Client: The target is SsrA-binding protein from Candidatus Roizmanbacteria: MKVINRVYNREYEELEKYEAGIALTGGEVKEVKKGGIKLEGSYVKLMESGPHLVNAEIPAYKYAKNENYDPKRSRKLLLHKDELEHIRSKIASTPSLTVIPIACYNKGNLIKLEIALSRGRKDIEKRKREKAKEIKRSQQREAKEYMKN

The starting nanobody, numbered sequentially along its chain, is: QVQLVESGGGSVQAGGSLRLSCAASGSISRIQRMGWFRQAPGKEREGVAALNLLVDVPYYADSVKGRFTVSLDNAKNTVYLQMNSLKPEDTALYYCAALMSTSYNPLDEENYDYWGQGTQVTVSA

Backbone model:
């Protein structure tokens, strides 16, 4: 089983990729093994209690207790401490960065989540336009200086 | 769809304090950034403060550093702007905005996806 975030390549540029574990209930594991996870619109939030996948949807498993089940509940991710500190530092110091799930898959009996340190493509396009304007203004100033006698 | 409702505006004398609130509803779990913007009469709208919801890191315009504090109440899905030591120059219509992605300058309004209607802040000399 492998579920892909279908909007990732359109919306984000990948900088760095990591494999995380994900804490799921028994019912959730069964749904995810059937491909029952929606990754579009989700992201990773770096809470004090650790990294969490937010806004991912896993439907209720029909043979489990479903009282008060939230399909979009946040789910704790398991990441190496060095990786988490690196990601946290990058996000805190660089406003353009975020962490987005790319894929969810099974690796043996475990469910894994591939996450990426990412930059939004709309922000990249805007930065390029602003740099182009700055370069054009600089070139125009240089041209004007050469035209002074 | 996200809806943002600002509240807490009003009139105060210079040196006073106000606390603005921005209550978010709808598809709020997709929000990655929240921003506060203001527009004074005859001026362009400018960024005041923003919050990176992934790591709870604030950003401030130089004109408000040390006086304003942005914060988040996750339980109420509400972002606050605590404004202390208010000056007449802070008089403006204050807007809350939400961004579903990232921005290299979180105080730049161009990329923000959703906007509130604004709340008036008036600071008398």
């Amino acid at each position: 089983m492998k579920v892909i975030n279908r909007v990732y390549n359109r919306e984000y540029e990948e900088l760095e990729k990591y494999e995380a574990g994900i804490a799921l209930t028994g019912g959730e594991v069964k749904e995810v093994k059937k491909g029952g996870i929606k990754l579009e619109g989700s992201y990773v939030k770096l809470m004090e209690s650790g990294p969490h996948l937010v806004n991912a949807e896993i439907p209720a498993y029909k043979y489990a207790k479903n009282e008060n089940y939230d399909p979009k509940r946040s789910r704790k991710l398991l990441l190496h401490k060095d990786e988490l500190e690196h990601i946290r530092s990058k996000i805190a110091s660089t406003p353009s960065l975020t962490v987005i799930p790319i894929a969810c898959y099974n690796k043996g009996n475990l469910i894994k989540l591939e996450i990426a340190l990412s930059r939004g493509r709309k922000d990249i396009e805007k930065r390029k336009r602003e740099k182009a304007k700055e370069i054009k203004r600089s070139q125009q100033r240089e041209a004007k200086e050469y035209m002074k006698n | 769809q996200v809806q943002l409702v600002e509240s807490g505006g009003g009139s105060v004398q210079a040196g006073g304090s106000l606390r603005l609130s921005c209550a978010a509803s709808g598809s709020i779990s997709r929000i990655q950034r929240m921003g506060w913007f203001r527009q004074a009469p005859g001026k362009e709208r400018e960024g005041v403060a923003a919050l990176n919801l992934l790591v709870d890191v604030p950003y401030y315009a130089d004109s408000v550093k040390g006086r304003f504090t942005v914060s988040l109440d996750n339980a109420k899905n509400t972002v606050y702007l605590q404004m202390n030591s208010l000056k007449p120059e802070d008089t403006a219509l204050y807007y809350c905005a939400a961004l579903m992605s990232t921005s290299y300058n979180p105080l730049d309004e161009e990329n923000y996806d959703y906007w509130g209607q604004g709340t008036q802040v008036t600071v008398s000399a």

Consultant: Every structure and binding effect discussed here is inferred by computation, not observed in an experiment.

Client: The first candidate has Met34Leu and Leu54Ile. Met34 in CDR1 has no stable target contact. Leu54 in CDR2 rests on target Tyr43 and Thr98 and shares a backbone hydrogen bond with Leu46.

Consultant: It ranks far worse than the start, with no reliable binding pose. Both substitutions keep hydrophobic character but change shape, and either could be responsible.

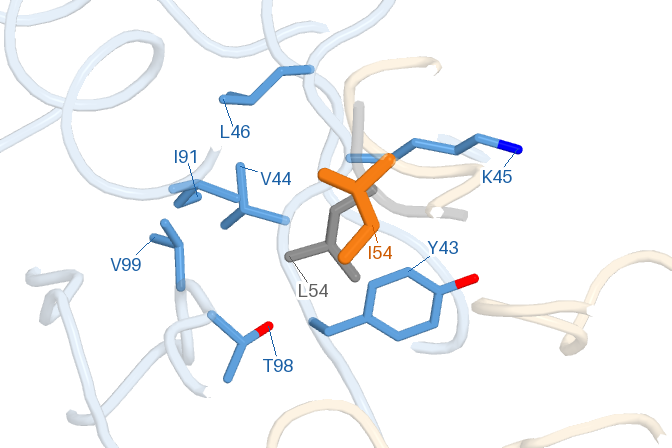
Leu54Ile near target Tyr43, Leu46 and Thr98, with the old side chain gray, the new one orange and target residues blue. The close-ups each come from a single predicted structure, whose polar contacts are dashed; the description keeps to bonds found in a majority of the models.

Client: What about Arg30Lys with Pro106Ile? Arg30 in CDR1 grazes target Gly41, Tyr43 and Asn55, while Pro106 in CDR3 lies against target Pro95.

Consultant: The pair comes out far behind in the prediction and cannot be placed with confidence. Losing proline's rigidity might loosen CDR3, but that effect is not isolated.

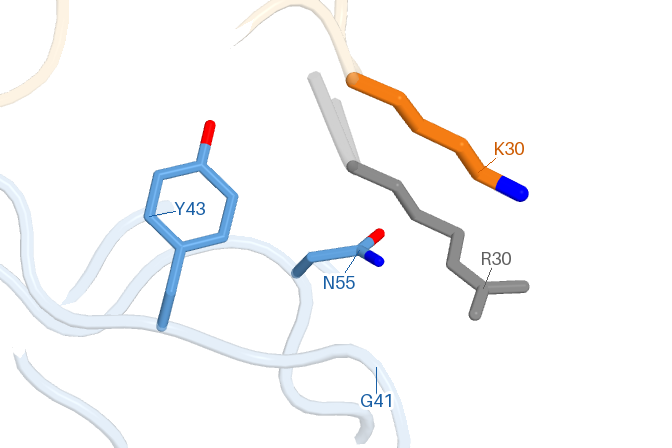
Arg30Lys beside target Gly41, Tyr43 and Asn55.

Client: And Ser101Arg with Tyr104Ser, both in CDR3? Ser101 brushes target Tyr12 and Gly120. Tyr104 lies against target Asp123, Lys126 and Arg127, and its backbone hydrogen-bonds to Asp123.

Consultant: This is expected to reduce affinity greatly. One side chain grows and the other shrinks, and without a dependable pose their effects cannot be separated.

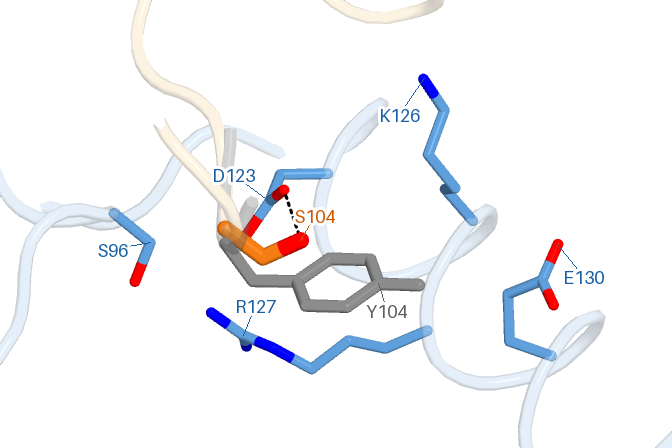
Tyr104Ser beside target Asp123, Lys126 and Arg127.

Client: How do Tyr59Val and Asp108Ala fare? Tyr59 in CDR2 rests on target Pro95, and Asp108 in CDR3 forms a salt bridge with target Lys126.

Consultant: They rank far worse, leaving the binding mode uncertain. Aromatic rings stack well on proline, so removing both the ring and a charge pair plausibly costs support.

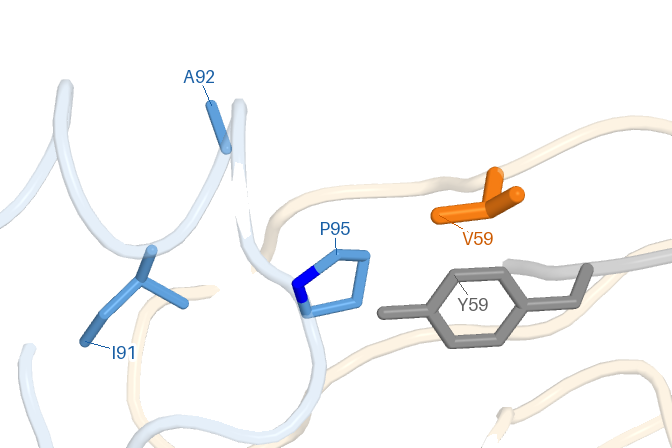
Tyr59Val near target Ile91, Ala92 and Pro95.

Client: Suppose Arg30Ser accompanies Asp108Gln, changing the light contact around target Asn55 and that same salt bridge.

Consultant: That ranks worse. Ser30 hydrogen-bonds to target Asn55, but Gln108 only skims target Glu130, and binder Glu110 also loses its packing and salt bridge with target Lys126. The lost charge pairing probably outweighs the new bond.

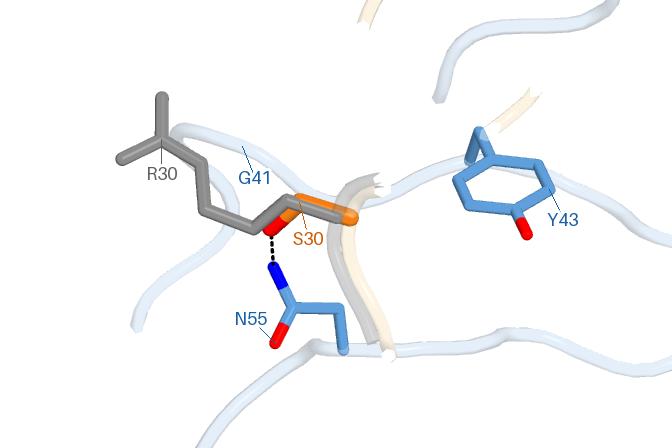
Arg30Ser beside target Gly41, Tyr43 and Asn55.

Client: Next are Gln32Val and Ser101Glu. Gln32 in CDR1 hydrogen-bonds to target Tyr12 and Thr98 and leans on Tyr43, while Ser101 has only its light contacts.

Consultant: The prediction puts this far behind, with no trustworthy pose. Valine cannot make glutamine's side-chain hydrogen bonds, though the added charge may also contribute.

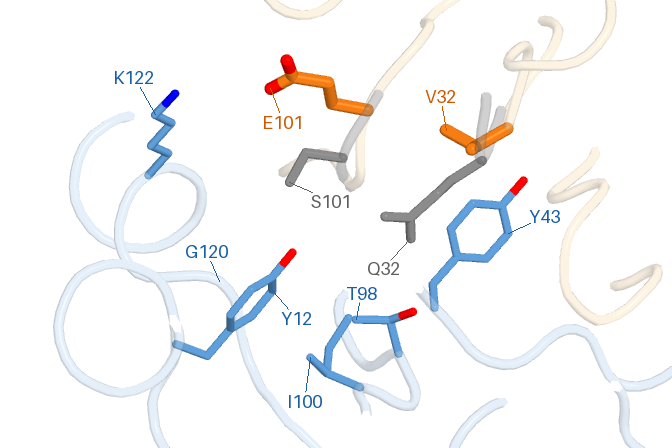
Gln32Val and Ser101Glu among target Tyr12, Tyr43, Thr98 and Gly120.

Client: What of Ile31Trp with Ser101Asp? The backbone of Ile31 in CDR1 hydrogen-bonds to target Tyr43, and Ser101 sits by target Tyr12 and Gly120.

Consultant: Predicted affinity falls sharply, and no clear complex emerges. Tryptophan's bulk or aspartate's charge might be hard to accommodate.

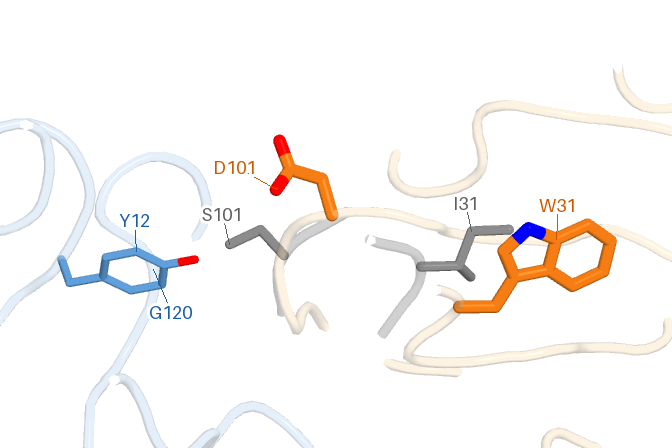
Ile31Trp and Ser101Asp with target Tyr12 and Gly120.

Client: And Ser101His with Glu110Pro? Besides that lightly touching serine, this changes a CDR3 glutamate that packs against and salt-bridges target Lys126, near the like-charged Glu130.

Consultant: It ranks far worse, so the start remains the running best. The pose is unresolved. Proline removes a charge and restricts the backbone, while histidine adds bulk, and either might hurt.

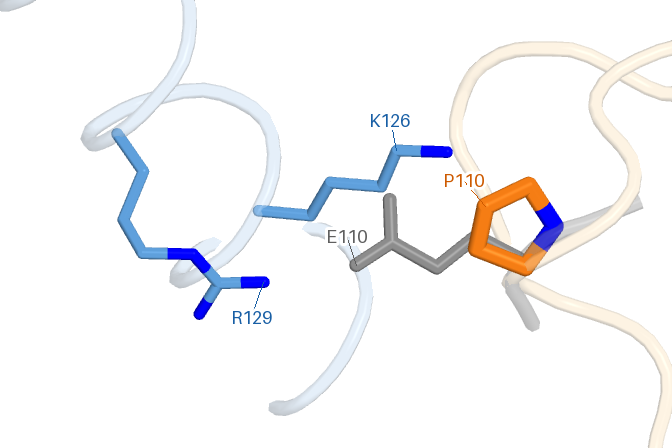
Glu110Pro, laid onto the earlier design's pose, near target Lys126 and Arg129.

Client: How about Arg30Ala with Tyr104Ser? Arg30 grazes the target around Asn55, and Tyr104 lies against target Asp123, Lys126 and Arg127.

Consultant: This ranks better, and both substitutions carry forward. Ala30 keeps the light contacts. Ser104 retains the backbone bond to target Asp123 and adds hydrogen bonds to Asp123 and Arg127, while binder Ser103 gains a backbone bond with target Ser96. A small hydroxyl may suit this charged helix. Still, Tyr104Ser falls far behind when paired with Ser101Arg, so its partner matters.

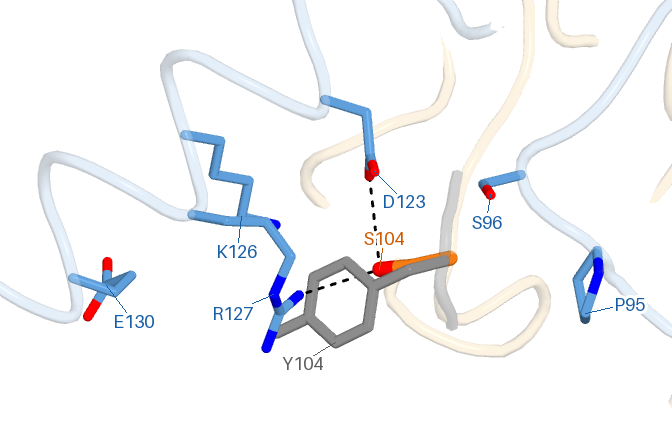
Tyr104Ser with target Ser96, Asp123, Lys126 and Arg127.

Client: Next come Asn52Lys and Ser103Val. Asn52 in CDR2 just reaches target Ile91, and Ser103 in CDR3 has that backbone bond to target Ser96.

Consultant: They come out far behind the running best in the prediction, with no credible pose. Branched valine could disturb the CDR3 backbone, but no contacts are available to support that.

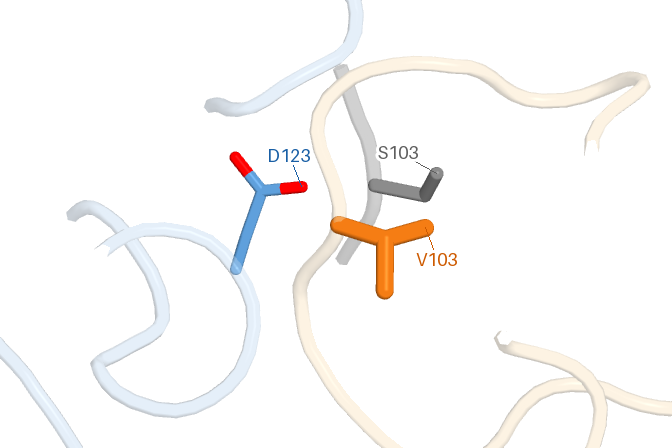
Ser103Val, laid onto the earlier design's pose, near target Asp123.

Client: What about Ser29Asn and Ala30Glu in CDR1? Ser29 packs against and hydrogen-bonds to target Asn55, which Ala30 brushes along with Gly41 and Tyr43.

Consultant: These are expected to reduce affinity greatly. Asn29 lies against target Val54 and Asn55, and the hydrogen bond to Asn55 passes to binder Glu30. That modest exchange does not explain so large a drop.

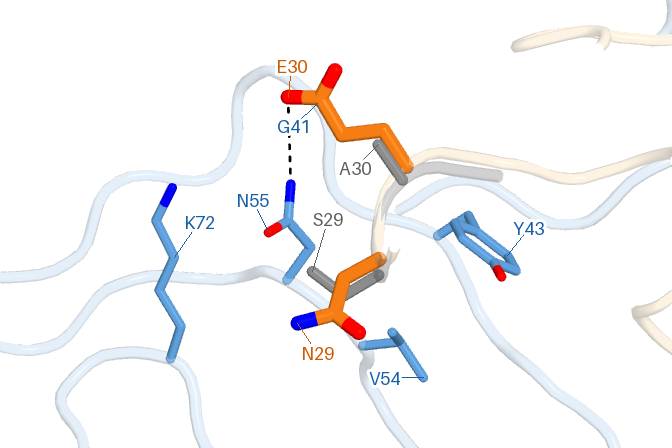
Ser29Asn and Ala30Glu near target Tyr43, Val54 and Asn55.

Client: And Ser103Val with Asn111Asp? Ser103 pairs with the backbone of target Ser96, while Asn111 in CDR3 grazes target Lys126.

Consultant: This candidate ranks far worse. Asp111 packs against and salt-bridges target Lys126, and its backbone bonds to Lys122. However, Val103 loses the Ser96 bond, binder Thr102 loses its bond to target Gly120, and binder Pro106 leaves target Pro95. Both candidates containing Val103 fare poorly, suggesting that it unsettles this loop.

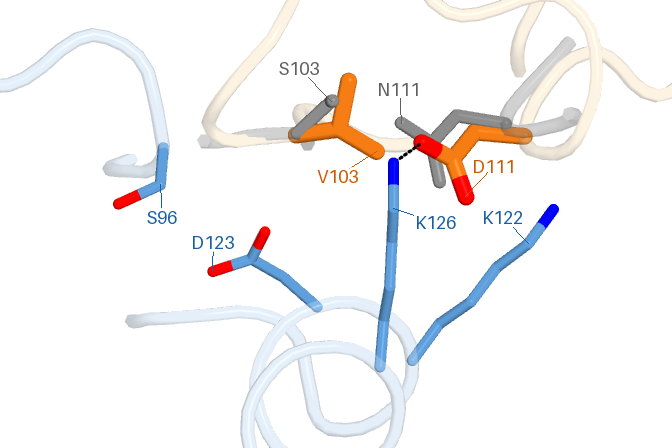
Asn111Asp and Ser103Val with target Ser96, Lys122, Asp123 and Lys126.

Client: Consider Leu53Thr and Leu54Ile in CDR2. Leu53 skims target Tyr43 and Lys45. Leu54 now rests on target Tyr43, Ile91 and Thr98, still bonded to the Leu46 backbone.

Consultant: The prediction places them far behind. Thr53 brushes only target Lys45. Ile54 loses target Ile91 but keeps the other contacts, and binder Ser29 gains a backbone bond to target Tyr43. Reduced hydrophobic packing may contribute, though it hardly accounts for the size of the loss.

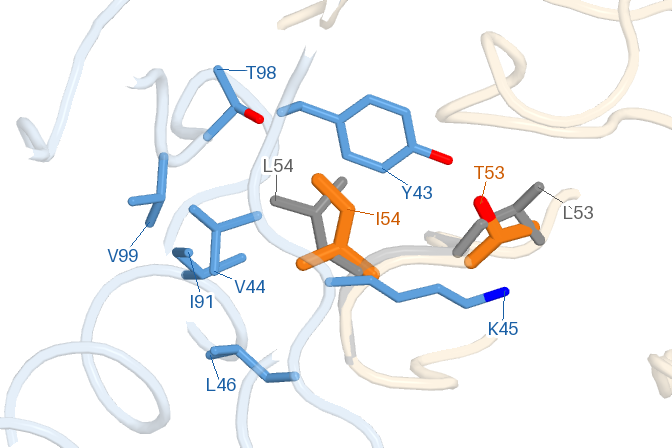
Leu54Ile and Leu53Thr near target Tyr43, Lys45, Ile91 and Thr98.

Client: What happens with Gln32Thr and Leu53Tyr? Gln32 bonds to target Tyr12 and Thr98, and Leu53 lightly meets target Tyr43 and Lys45.

Consultant: They rank far worse and yield no convincing placement. Threonine may be too short for glutamine's bonds, as may be true of any small replacement, but the larger tyrosine could also interfere.

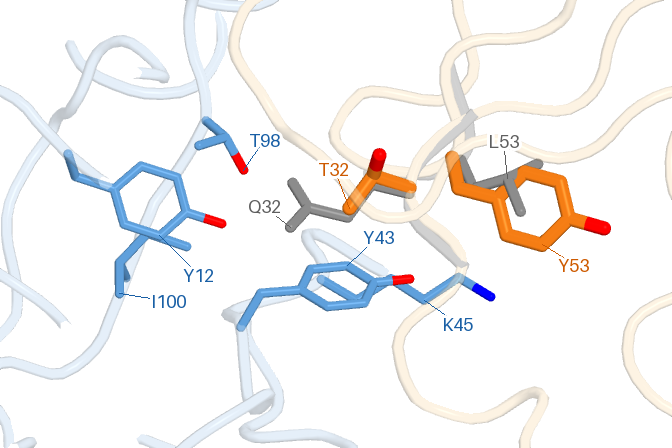
Gln32Thr and Leu53Tyr, laid onto the earlier design's pose, near target Tyr12, Tyr43, Lys45 and Thr98.

Client: And Asn52Lys with Leu54Ile? Asn52 grazes target Ile91, and Leu54 lies against target Tyr43, Ile91 and Thr98.

Consultant: This is expected to enhance affinity and becomes the running best. Lys52 hydrogen-bonds to the backbone of target Ile91, Thr94, Pro95 and Leu97. Its amine probably suits the carbonyls exposed where a helix gives way to a loop. Ile54 keeps its backbone bond and nestles against target Val44, Leu46, Ile91, Thr98 and Val99.

Elsewhere, binder Leu99 gains packing on target Lys122, while binder Arg33 loses its bonds to target Pro95 and Leu97, and binder Ser104 its bond to target Arg127. Both substitutions also appear in losing pairs, so their value seems to depend on context.

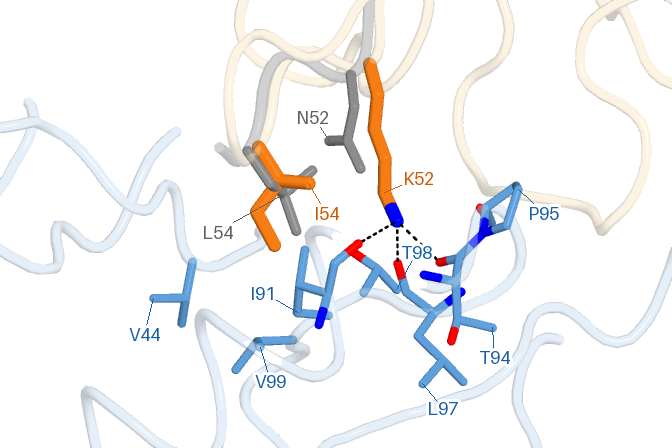
Leu54Ile and Asn52Lys among target Val44, Ile91, Thr94, Pro95 and Leu97.

Client: How about Val57Lys with Asn111Asp? In the running best, Val57 in CDR2 has no persistent target contact, and Asn111 brushes target Lys122.

Consultant: They come out ahead in the prediction, and both are kept. Lys57 hydrogen-bonds to the backbone of target Ala92. Asp111 makes a backbone bond to target Lys122 and a salt bridge with Lys126, despite the nearby negative Asp123. These attractions probably outweigh the repulsion, though neither substitution can be credited alone.

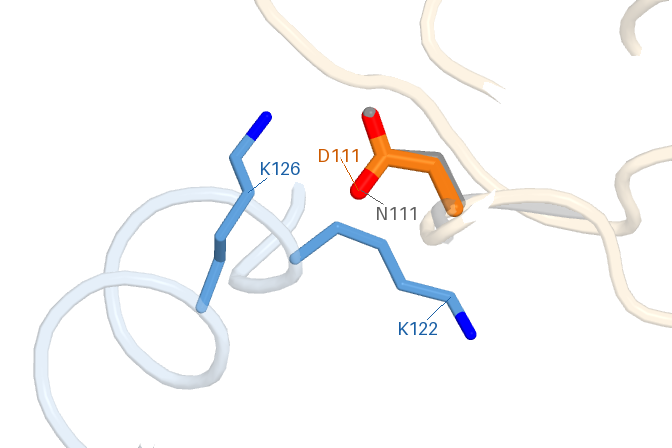
Asn111Asp beside target Lys122 and Lys126.

Client: What about Ser101Arg and Ser103Thr? Ser101 lightly meets target Tyr12, Gly120 and Lys122, and Ser103 has its backbone bond to target Ser96.

Consultant: The pair ranks worse and is not kept. Thr103 preserves that bond and packs against target Asp123, but Arg101 lies against the like-charged target Lys122. Binder Gln32 loses its bond to target Tyr12, binder Lys57 its bond to target Ala92, and binder Thr102 its packing on target Thr98. Repulsion or added bulk may shift the interface.

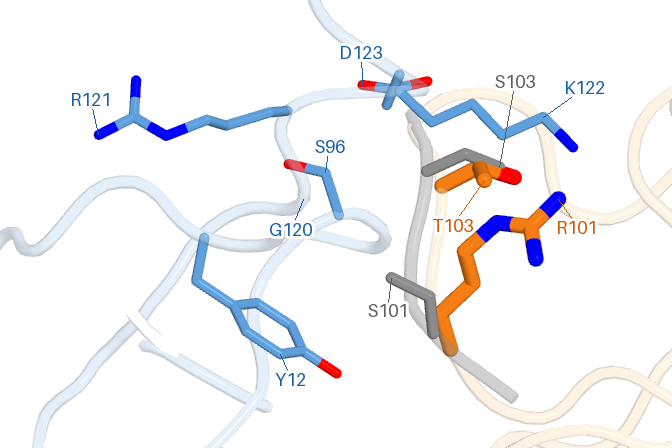
Ser103Thr and Ser101Arg near target Tyr12, Ser96, Lys122 and Asp123.

Client: Which design is best overall?

Consultant: The one carrying Arg30Ala, Asn52Lys, Leu54Ile, Val57Lys, Tyr104Ser and Asn111Asp ranks far better than the start, with a confidently predicted interface: QVQLVESGGGSVQAGGSLRLSCAASGSISAIQRMGWFRQAPGKEREGVAALKLIVDKPYYADSVKGRFTVSLDNAKNTVYLQMNSLKPEDTALYYCAALMSTSSNPLDEEDYDYWGQGTQVTVSA

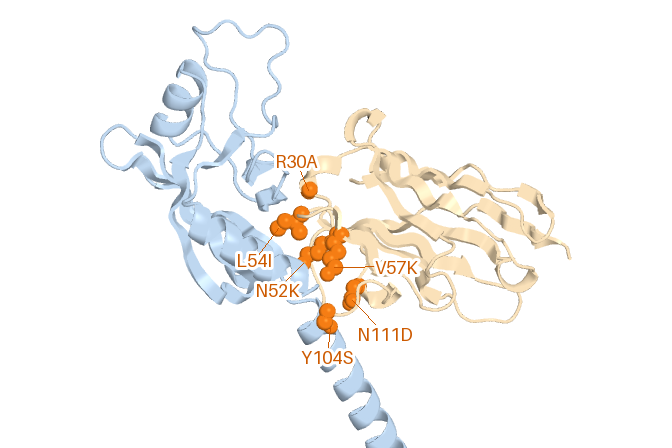
The whole final complex, with the target pale blue, the binder pale orange and side chains that differ from the start as orange spheres.

Client: So what does this target want from a binder?

Consultant: In CDR2, the predictions favor lysines at 52 and 57 to reach the target backbone between Ile91 and Leu97. They favor hydrophobic Ile54 and Val55 against target Leu46 and Ile91, with binder Tyr59 and Pro106 retained against target Pro95. In CDR1, they favor a small residue at 30, alongside the hydrogen bonds of Ser29, Gln32 and the Ile31 backbone.

In CDR3, they favor small hydroxyl side chains from 101 to 104, near target Ser96, Gly120 and Asp123. Acidic residues at 108, 110, 111 and 113 complement the target's helical Lys122, Lys126 and Arg129.

They disfavor large or charged residues at binder position 101, valine at 103, shortening Gln32, replacing Leu53 and removing the CDR3 acids. Because every candidate changes two residues, these preferences belong to combinations, and an added contact helps most plausibly when its neighbors keep theirs.